Substitutions in an antibody Fv against a Halodesulfovibrio cupin protein

The target is a cupin domain-containing protein from Halodesulfovibrio, possibly just one domain of it. Its site is mostly loops, with a little strand, and mixes charged and hydrophobic side chains. All structures and outcomes here are computational predictions, and none comes from an assay.

Target sequence: MHKSSILKNAVFNPDRVHERLIHESENAKIKSLHIKAGQEIPVQERKELGETMIVVLSGEGQLLGKHGVLDTLVRGDVVVADLRVPHGLRAKRDMTILASYTPAQENQEEL

Starting Fv: VH: QVQLVQSGAEVKKPGSSVKVSCKASGYTFIDSFMHWVRQAPGQGLEWMGWILAKYDTDQYNEKFKGRVTITADKSTSTAYMELSSLRSEDTAVYYCARSVGITLYWGQGTTVTVSS VL: DIQMTQSPSSLSASVGDRVTITCKASQNIYKRLAWYQQKPGKAPKSLISSASTLQSGVPSRFSGSGSGTDFTLTISSLQPEDFATYFCQQGRMIPLTFGQGTKVEIK

Backbone model:
């Protein structure tokens, strides 16, 4: 049993998106992402099959797809998607998200 | 009841293109991946690519890069696969298939014959 | 790409025989393997998902096992309708890849 306080311990890096690993097992990988206003996680295409859940814990931004902005995101929004669907994020305000991947993804930089 | 109904058999000359259709019914078309898989006579199965209509997102097997285009028409719940610059080795049965998880559920197949 | 290798390529068996087909992945695919049956002139039919989960309407004489790289399809007592070609498919990564097939023939 593990507890982590994502918002209490939030750290933003002015030079790049800051990531914290919360949990990793063969079943799941869970991390928080701390994205300053104007920072972006580029749209990525993945070959590995899997599912992601993204929860916006604070701030606001945009969900990005292959052909541009897919939706706006605010605190409390949840995105569930197949990892093969290209997706990225752009923060409009300082934004903290929880990202979960099932099953865990191997050896890749990840959203 | 889920059904995938494909267009009829085609005979093509080398260098031409073919476009096969796959009309889906009995499920929410835009929410499932539609795959295209082919099988040459006496051969195994070869994955060509897929589309997810909800996000207008497609990916292809690199073997077919530049020759295959997969599209979808949401209003008719129909997927299409177009293969260009046909060669005799493209003679095969072409299947559309819906996935649930990793499992494929197949249409009846469309025979494409490429001959001079 | 993940290569799938089936053994044997073909086998001859009699009604009532126990038949075992193996499938080997070139990389760990966990339990992300499906088995299909294909009869001549027909589309493949799903038998097993997730290595061992029997699909609806598939007789209990079919079973699957394995994880990682080594997988087995077993037909406990072969019936006349089971003479067909069997394929495995990995579902870890695109391109999705299939074994070469195993033709089960009447002896």
């Amino acid at each position: 049993m593990h507890k982590s306080s994502i918002l209490k311990n939030a750290v933003f890096n002015p030079d790049r998106v800051h990531e914290r690993l919360i949990h990793e097992s063969e079943n799941a990988k869970i991390k928080s992402l701390h994205i300053k206003a104007g920072q972006e996680i580029p749209v990525q295409e993945r070959k590995e099959l899997g599912e992601t859940m993204i929860v916006v814990l604070s701030g606001e931004g945009q969900l990005l797809g292959k052909h541009g902005v897919l939706d706006t995101l605010v605190r409390g929004d949840v995105v569930v998607a197949d990892l093969r669907v290209p997706h990225g994020l752009r923060a409009k305000r300082d934004m903290t998200i929880l990202a979960s991947y099932t099953p865990a993804q191997e050896n890749q930089e990840e959203l | 009841q889920v059904q995938l109904v494909q267009s009829g058999a085609e005979v093509k000359k080398p260098g031409s293109s073919v476009k096969v259709s796959c009309k889906a019914s009995g499920y929410t078309f835009i929410d499932s991946f539609m795959h295209w898989v082919r099988q040459a006579p006496g051969q195994g199965l070869e994955w060509m690519g897929w589309i997810l209509a909800k996000y207008d997102t497609d990916q292809y097997n690199e073997k077919f890069k530049g020759r295959v285009t997969i599209t979808a028409d949401k209003s008719t719940s129909t997927a299409y696969m177009e293969l260009s610059s046909l060669r005799s080795e493209d003679t095969a049965v072409y299947y559309c298939a819906r996935s649930v998880g990793i499992t494929l559920y197949w249409g009846q197949g469309t025979t494409v014959t490429v001959s001079s | 790409d993940i290569q799938m290798t089936q053994s044997p390529s073909s086998l001859s068996a009699s009604v009532g025989d126990r038949v075992t087909i193996t499938c080997k992945a070139s990389q760990n695919i966990y339990k992300r393997l499906a088995w299909y049956q294909q009869k001549p002139g027909k589309a493949p039919k799903s038998l097993i998902s997730s290595a061992s989960t029997l699909q609806s309407g598939v007789p209990s004489r079919f079973s699957g096992s394995g994880s990682g790289t080594d997988f087995t399809l077993t037909i406990s007592s072969l019936q006349p309708e089971d003479f067909a070609t069997y394929f495995c498919q990995q579902g870890r990564m695109i391109p999705l890849t299939f074994g070469q097939g195993t033709k089960v023939e009447i002896k």

Numbering is sequential along each chain. Binder residues are marked HC (heavy chain) or LC (light chain), and unmarked residues belong to the target.

The first mutant was LC G91A, at a CDR-L3 glycine that only grazed target L49. The call from the prediction was that binding stayed flat. Alanine grazed L49 too, so its methyl group apparently added little, and LC R32 lost a hydrogen bond to the L49 backbone. The starting design stayed in place.

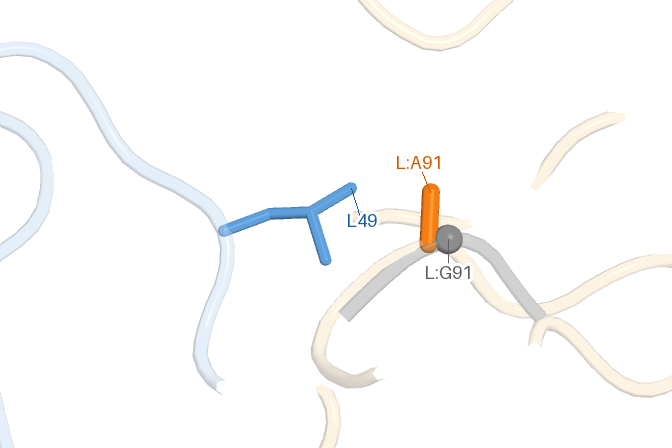
LC G91A beside target L49, with the old side chain in gray, the new one in orange and target residues in blue. Each close-up shows one of several predicted models, with close polar atoms joined by dashes; the text counts only contacts that most of the models share.

Next came HC F33Y with LC G91L. The CDR-H1 phenylalanine lay against D82 and R84, and the glycine sat at the edge of L49. The pair was predicted to destabilize the complex. The model could not place this Fv reliably, so there were no contacts to read. Both substitutions added bulk, and either could have been responsible.

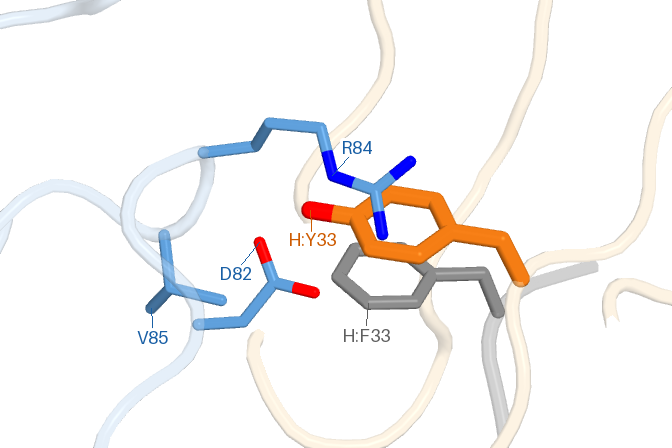
HC F33Y with target D82, R84 and V85.

HC F33R changed that same ring over D82 and R84 on its own. It strongly disfavored predicted binding, again leaving no trustworthy pose. Plausibly, a positive charge beside R84 was a poor replacement for a flat, neutral surface.

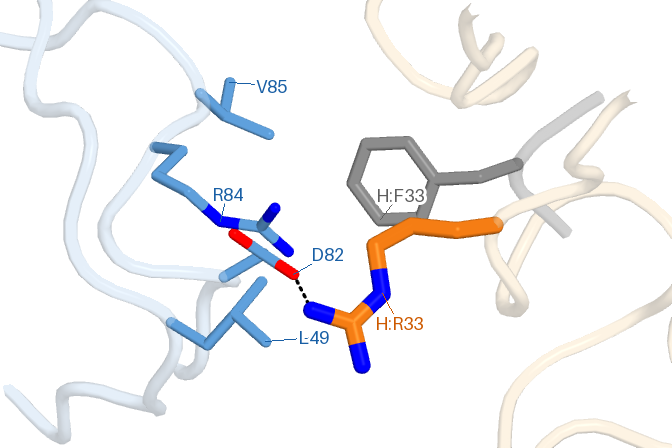
HC F33R with target L49, D82, R84 and V85.

LC R92K and LC I94E came together in CDR-L3. The arginine formed salt bridges with E48 and E106, the isoleucine rested on K47, and their backbones hydrogen-bonded to those of L49 and K47, respectively. This mutant was predicted to bind far better and became the best design so far. Both backbone bonds survived, and the lysine kept the E106 bridge while letting go of E48. The glutamate lay along R84 and formed a salt bridge with it, a likely source of the gain, though neither substitution was isolated. LC Y30 also settled against E26, while HC W50 eased off R84.

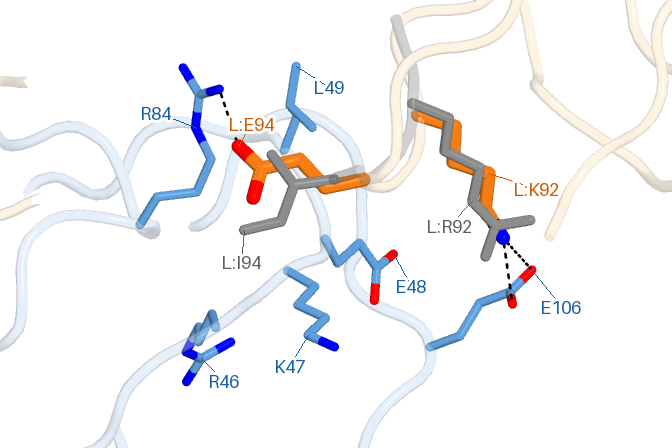
LC R92K and LC I94E with target K47, E48, L49, R84 and E106.

On that background, HC L52S and HC T57V in CDR-H2 were combined with the reversion LC K92R. The leucine brushed V85, the threonine leaned on P86, and the lysine paired with E106. The modelled result was a binder equivalent to the best design so far, and it was not kept. Serine made no lasting contact, valine reached K66 as well as P86, and arginine regained E48. Either base therefore seemed acceptable at LC 92, which pointed to LC I94E as the source of the earlier gain.

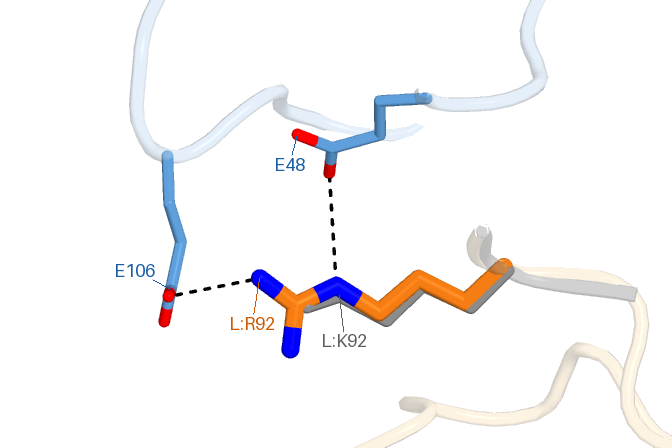
LC K92R with target E48 and E106.

HC W50E and HC T57Y replaced a tryptophan now just skimming R84 and the threonine on P86. Predicted binding went down. The glutamate bridged to R84, and the tyrosine covered R84 and P86 and hydrogen-bonded to the R84 backbone, but HC D56 lost its backbone hydrogen bond with H67. The larger ring may have shifted CDR-H2, or the tryptophan may have been supporting the Fv itself.

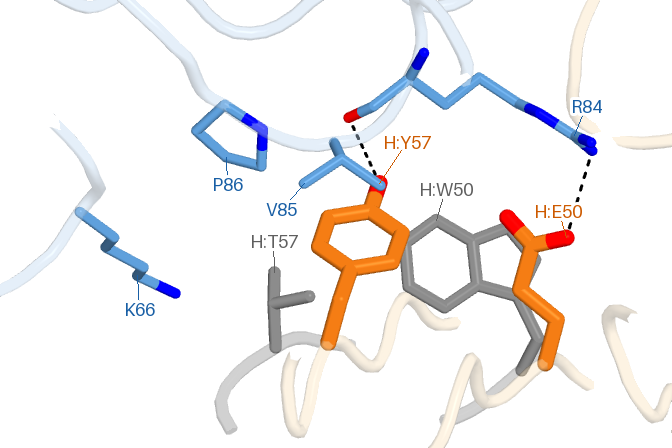
HC T57Y and HC W50E with target K66, R84, V85 and P86.

HC Q59L and LC K92S changed a glutamine marginally touching E45 and the lysine paired with E106. Together they were predicted to destabilize the complex severely, and no dependable pose emerged. Losing the positive charge facing E106 was a reasonable suspect, although the leucine could not be cleared.

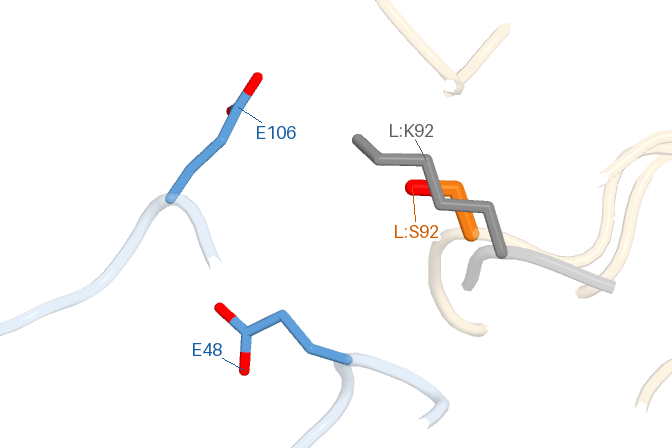
LC K92S with target E48 and E106.

LC E94D shortened the acid lying along R84 by one methylene. This disfavored binding in the model. Aspartate kept the salt bridge and the backbone bond to K47, but rested on K47 instead of R84. Charge alone was apparently not enough, and glutamate's extra reach seemed to matter.

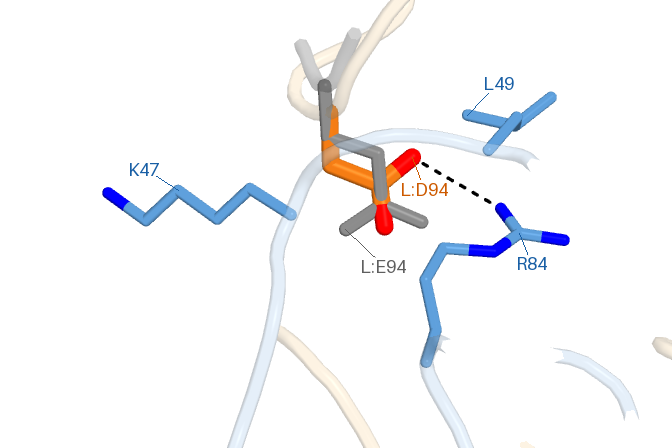
LC E94D with target K47, L49 and R84.

LC Y30H was paired with LC E94R. The CDR-L1 tyrosine touched E26 and hydrogen-bonded to E106, while the glutamate held R84. This mutant was expected to bind worse. Histidine kept E26 but not E106. Arginine turned to E45 and the R46 backbone, and the HC D56 bond to H67 disappeared. The new contacts apparently did not repay the lost ones, including the R84 bridge.

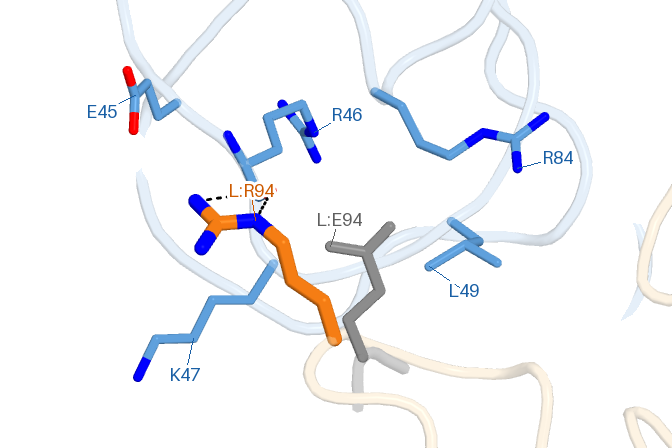
LC E94R with target E45, R46, K47 and R84.

HC S99E altered a CDR-H3 serine with no consistent target contact. It yielded a tighter predicted binder and became the best design so far. The glutamate gave R84 another acidic partner, and HC W50 moved back against R84. That attraction seemingly outweighed the new acid's closeness to negatively charged D82.

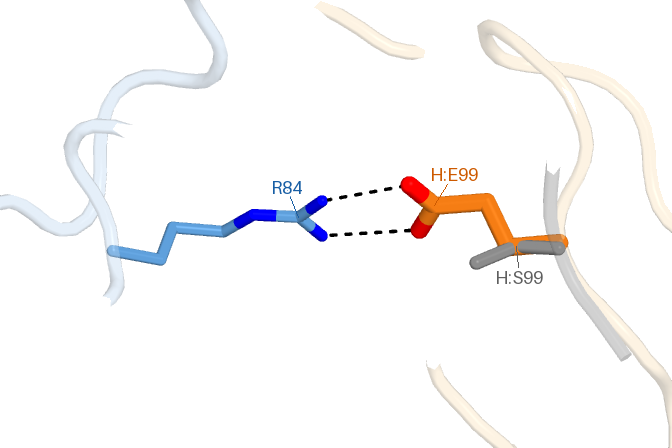
HC S99E with target R84.

The next mutant combined HC T57D, LC Y30R and LC R32D, whose original residues touched P86, E26 and P103, respectively. The computed call was weaker binding. HC D57 stayed on P86, and LC R30 took over P103 and bridged to E48, while LC D32 hardly reached L49. LC E94 also lost its R84 bridge. That loss, or the new acid near an acidic part of the target, could explain the drop.

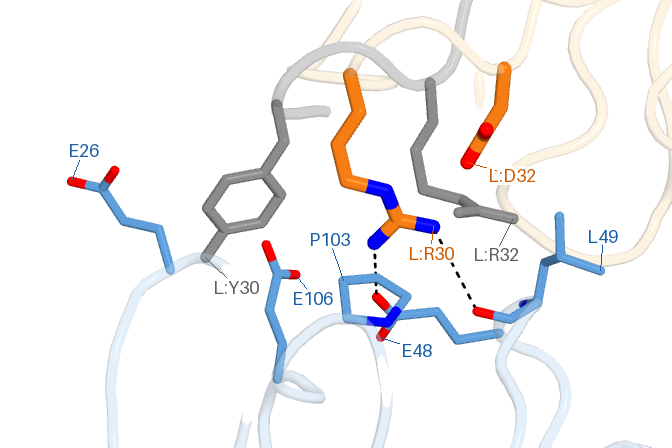
LC Y30R and LC R32D with target E26, E48, L49, P103 and E106.

HC I30T, HC T57V and LC G91S followed. The isoleucine made no regular contact, the threonine sat on P86, and the glycine was just within reach of L49. The set was predicted to stabilize the complex, and all three were carried forward. Valine lay against both K66 and P86, and LC R32 gained a salt bridge with E48. HC T30 stayed off the target, and LC S91 remained marginal. Better nonpolar packing may have helped, but HC T57V had also appeared in a neutral mutant, so credit could not be assigned.

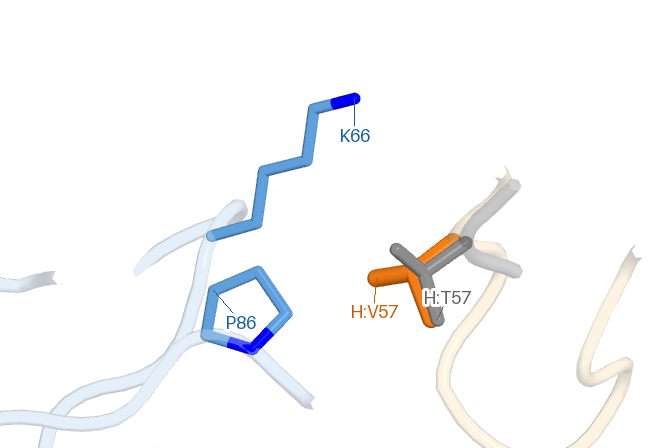
HC T57V with target K66 and P86.

LC R32Y replaced the arginine that now bridged to E48 and lay on P103. It disfavored predicted binding. Tyrosine covered L49 and P103, and LC K92 switched from E106 to E48. E106 also lost its hydrogen bond from LC Y30, and LC M93 came off K47. This acidic patch seemed to need a positive charge more than extra hydrophobic contact.

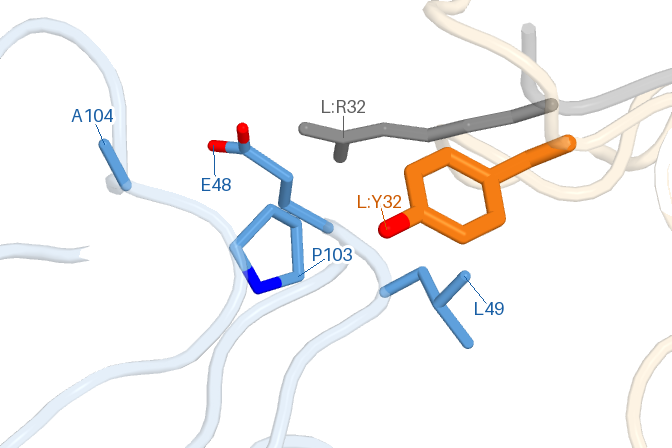
LC R32Y with target E48, L49, P103 and A104.

HC F33Q, HC D56Y and LC E94Y changed the ring on D82 and R84, the residue bonded to H67, and the LC acid on R84. This mutant was predicted to bind far worse, with no credible pose. Changing two partners of R84 at once was a plausible cause, but the individual effects could not be separated.

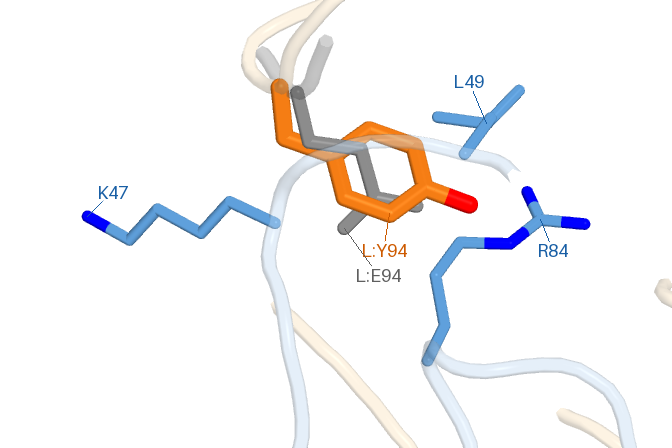
LC E94Y, laid onto the earlier design's pose, with target K47, L49 and R84.

HC F33L and LC Y30S removed the rings facing D82 and R84 on one side and E26 and E106 on the other. The result was a roughly equivalent binder in the model, and it was not adopted. Leucine only skimmed its neighbors, and serine made no steady contact. HC L52 replaced HC Y55 on V85, and LC K92 leaned on E48. The contacts did not really explain the tolerance, but neither ring appeared indispensable.

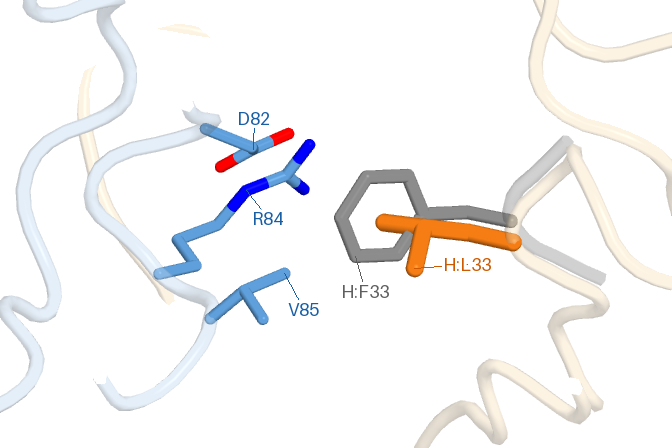
HC F33L with target D82, R84 and V85.

HC F33H and LC Y30G revisited those rings, together with HC D58A at an aspartate that now only brushed K66. Predicted binding fell. Histidine kept D82 and R84 and added a hydrogen bond to R84, while alanine and glycine made no lasting contacts. The links from HC D56 to H67, HC V57 to K66 and LC R32 to E48 all went, suggesting a loosening that reached beyond the substituted positions.

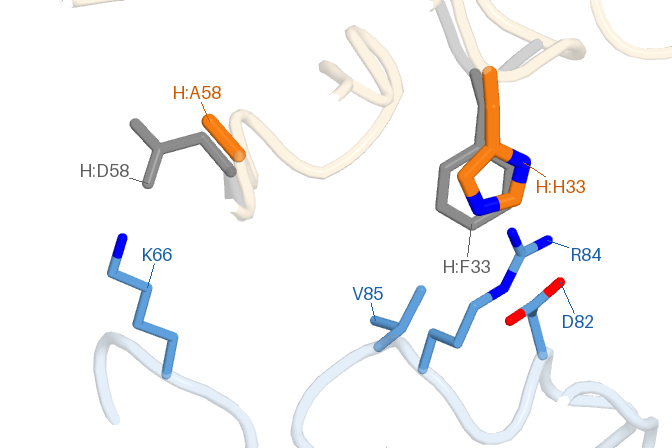
HC F33H and HC D58A with target K66, D82, R84 and V85.

LC S91Q lengthened the side chain at the margin of L49. It left the modelled complex about as stable and was not kept. Glutamine still only grazed L49, so the added length apparently found nothing useful.

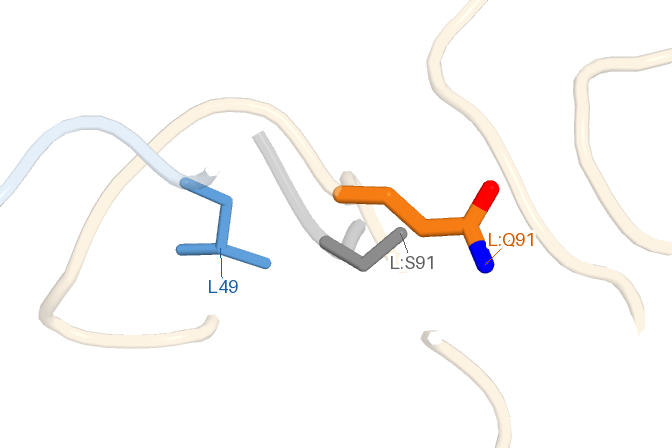
LC S91Q with target L49.

HC F33E, LC S91L and LC M93R replaced the ring on D82 and R84, the serine near L49, and a methionine lying across K47 and E48. The combination strongly disfavored predicted binding. The glutamate bridged to R84, the leucine pressed on L49, and the arginine bridged to E48. However, the glutamate also sat close to D82, as HC E99 already did, and the CDR-H2 contacts with H67 and K66 and the LC R32 bridge were lost. Crowded negative charge or bulk at LC 91 may have been to blame.

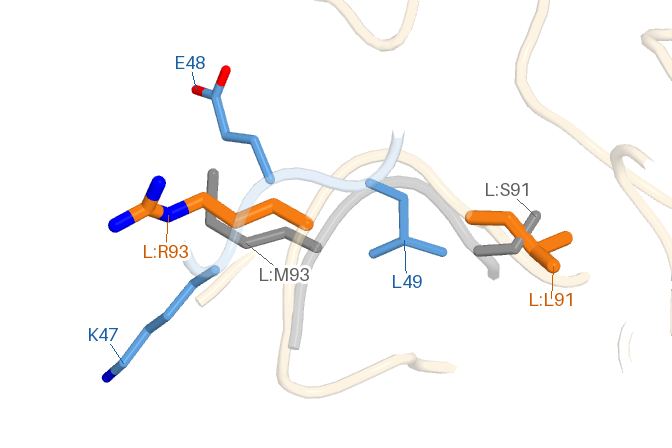
LC M93R and LC S91L with target K47, E48 and L49.

The best design overall carried HC I30T, HC T57V, HC S99E, LC G91S, LC R92K and LC I94E. It was predicted to bind far better than the start, with a confidently modelled interface.

Final Fv: VH: QVQLVQSGAEVKKPGSSVKVSCKASGYTFTDSFMHWVRQAPGQGLEWMGWILAKYDVDQYNEKFKGRVTITADKSTSTAYMELSSLRSEDTAVYYCAREVGITLYWGQGTTVTVSS VL: DIQMTQSPSSLSASVGDRVTITCKASQNIYKRLAWYQQKPGKAPKSLISSASTLQSGVPSRFSGSGSGTDFTLTISSLQPEDFATYFCQQSKMEPLTFGQGTKVEIK

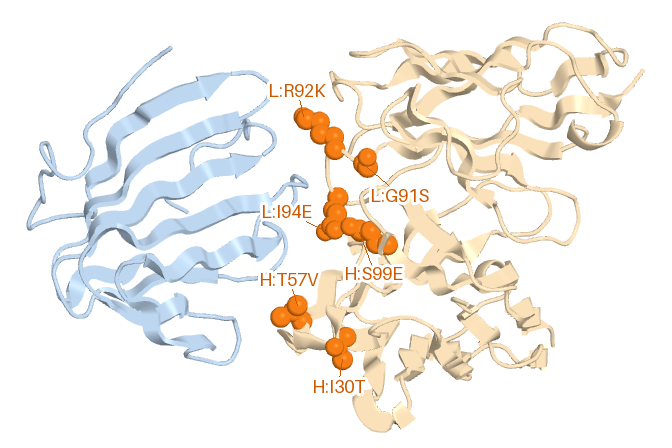
The whole final complex, with the target in pale blue, the binder in pale orange and side chains that differ from the start as orange spheres.

The predictions favored an Fv that met target R84 with glutamates at LC 94 and HC 99, and with a hydrophobic side chain at HC 33, phenylalanine or possibly leucine. Facing E48 and E106, they favored arginine at LC 32 and lysine or arginine at LC 92. CDR-L3 held the backbones of K47 and L49, with LC M93 and LC L96 supplying nonpolar contact. In CDR-H2, a compact valine or threonine at HC 57 suited P86, and the HC D56 bond to H67 was lost only in mutants that fared worse.

The predictions argued against arginine at HC 33, a shorter acid at LC 94, and giving up the positive charge at LC 32. On evidence from combined substitutions only, they also disfavored other polar residues at HC 33, leucine at LC 91 and serine at LC 92. A new salt bridge was no guarantee of better predicted binding, especially when existing contacts were lost along the way.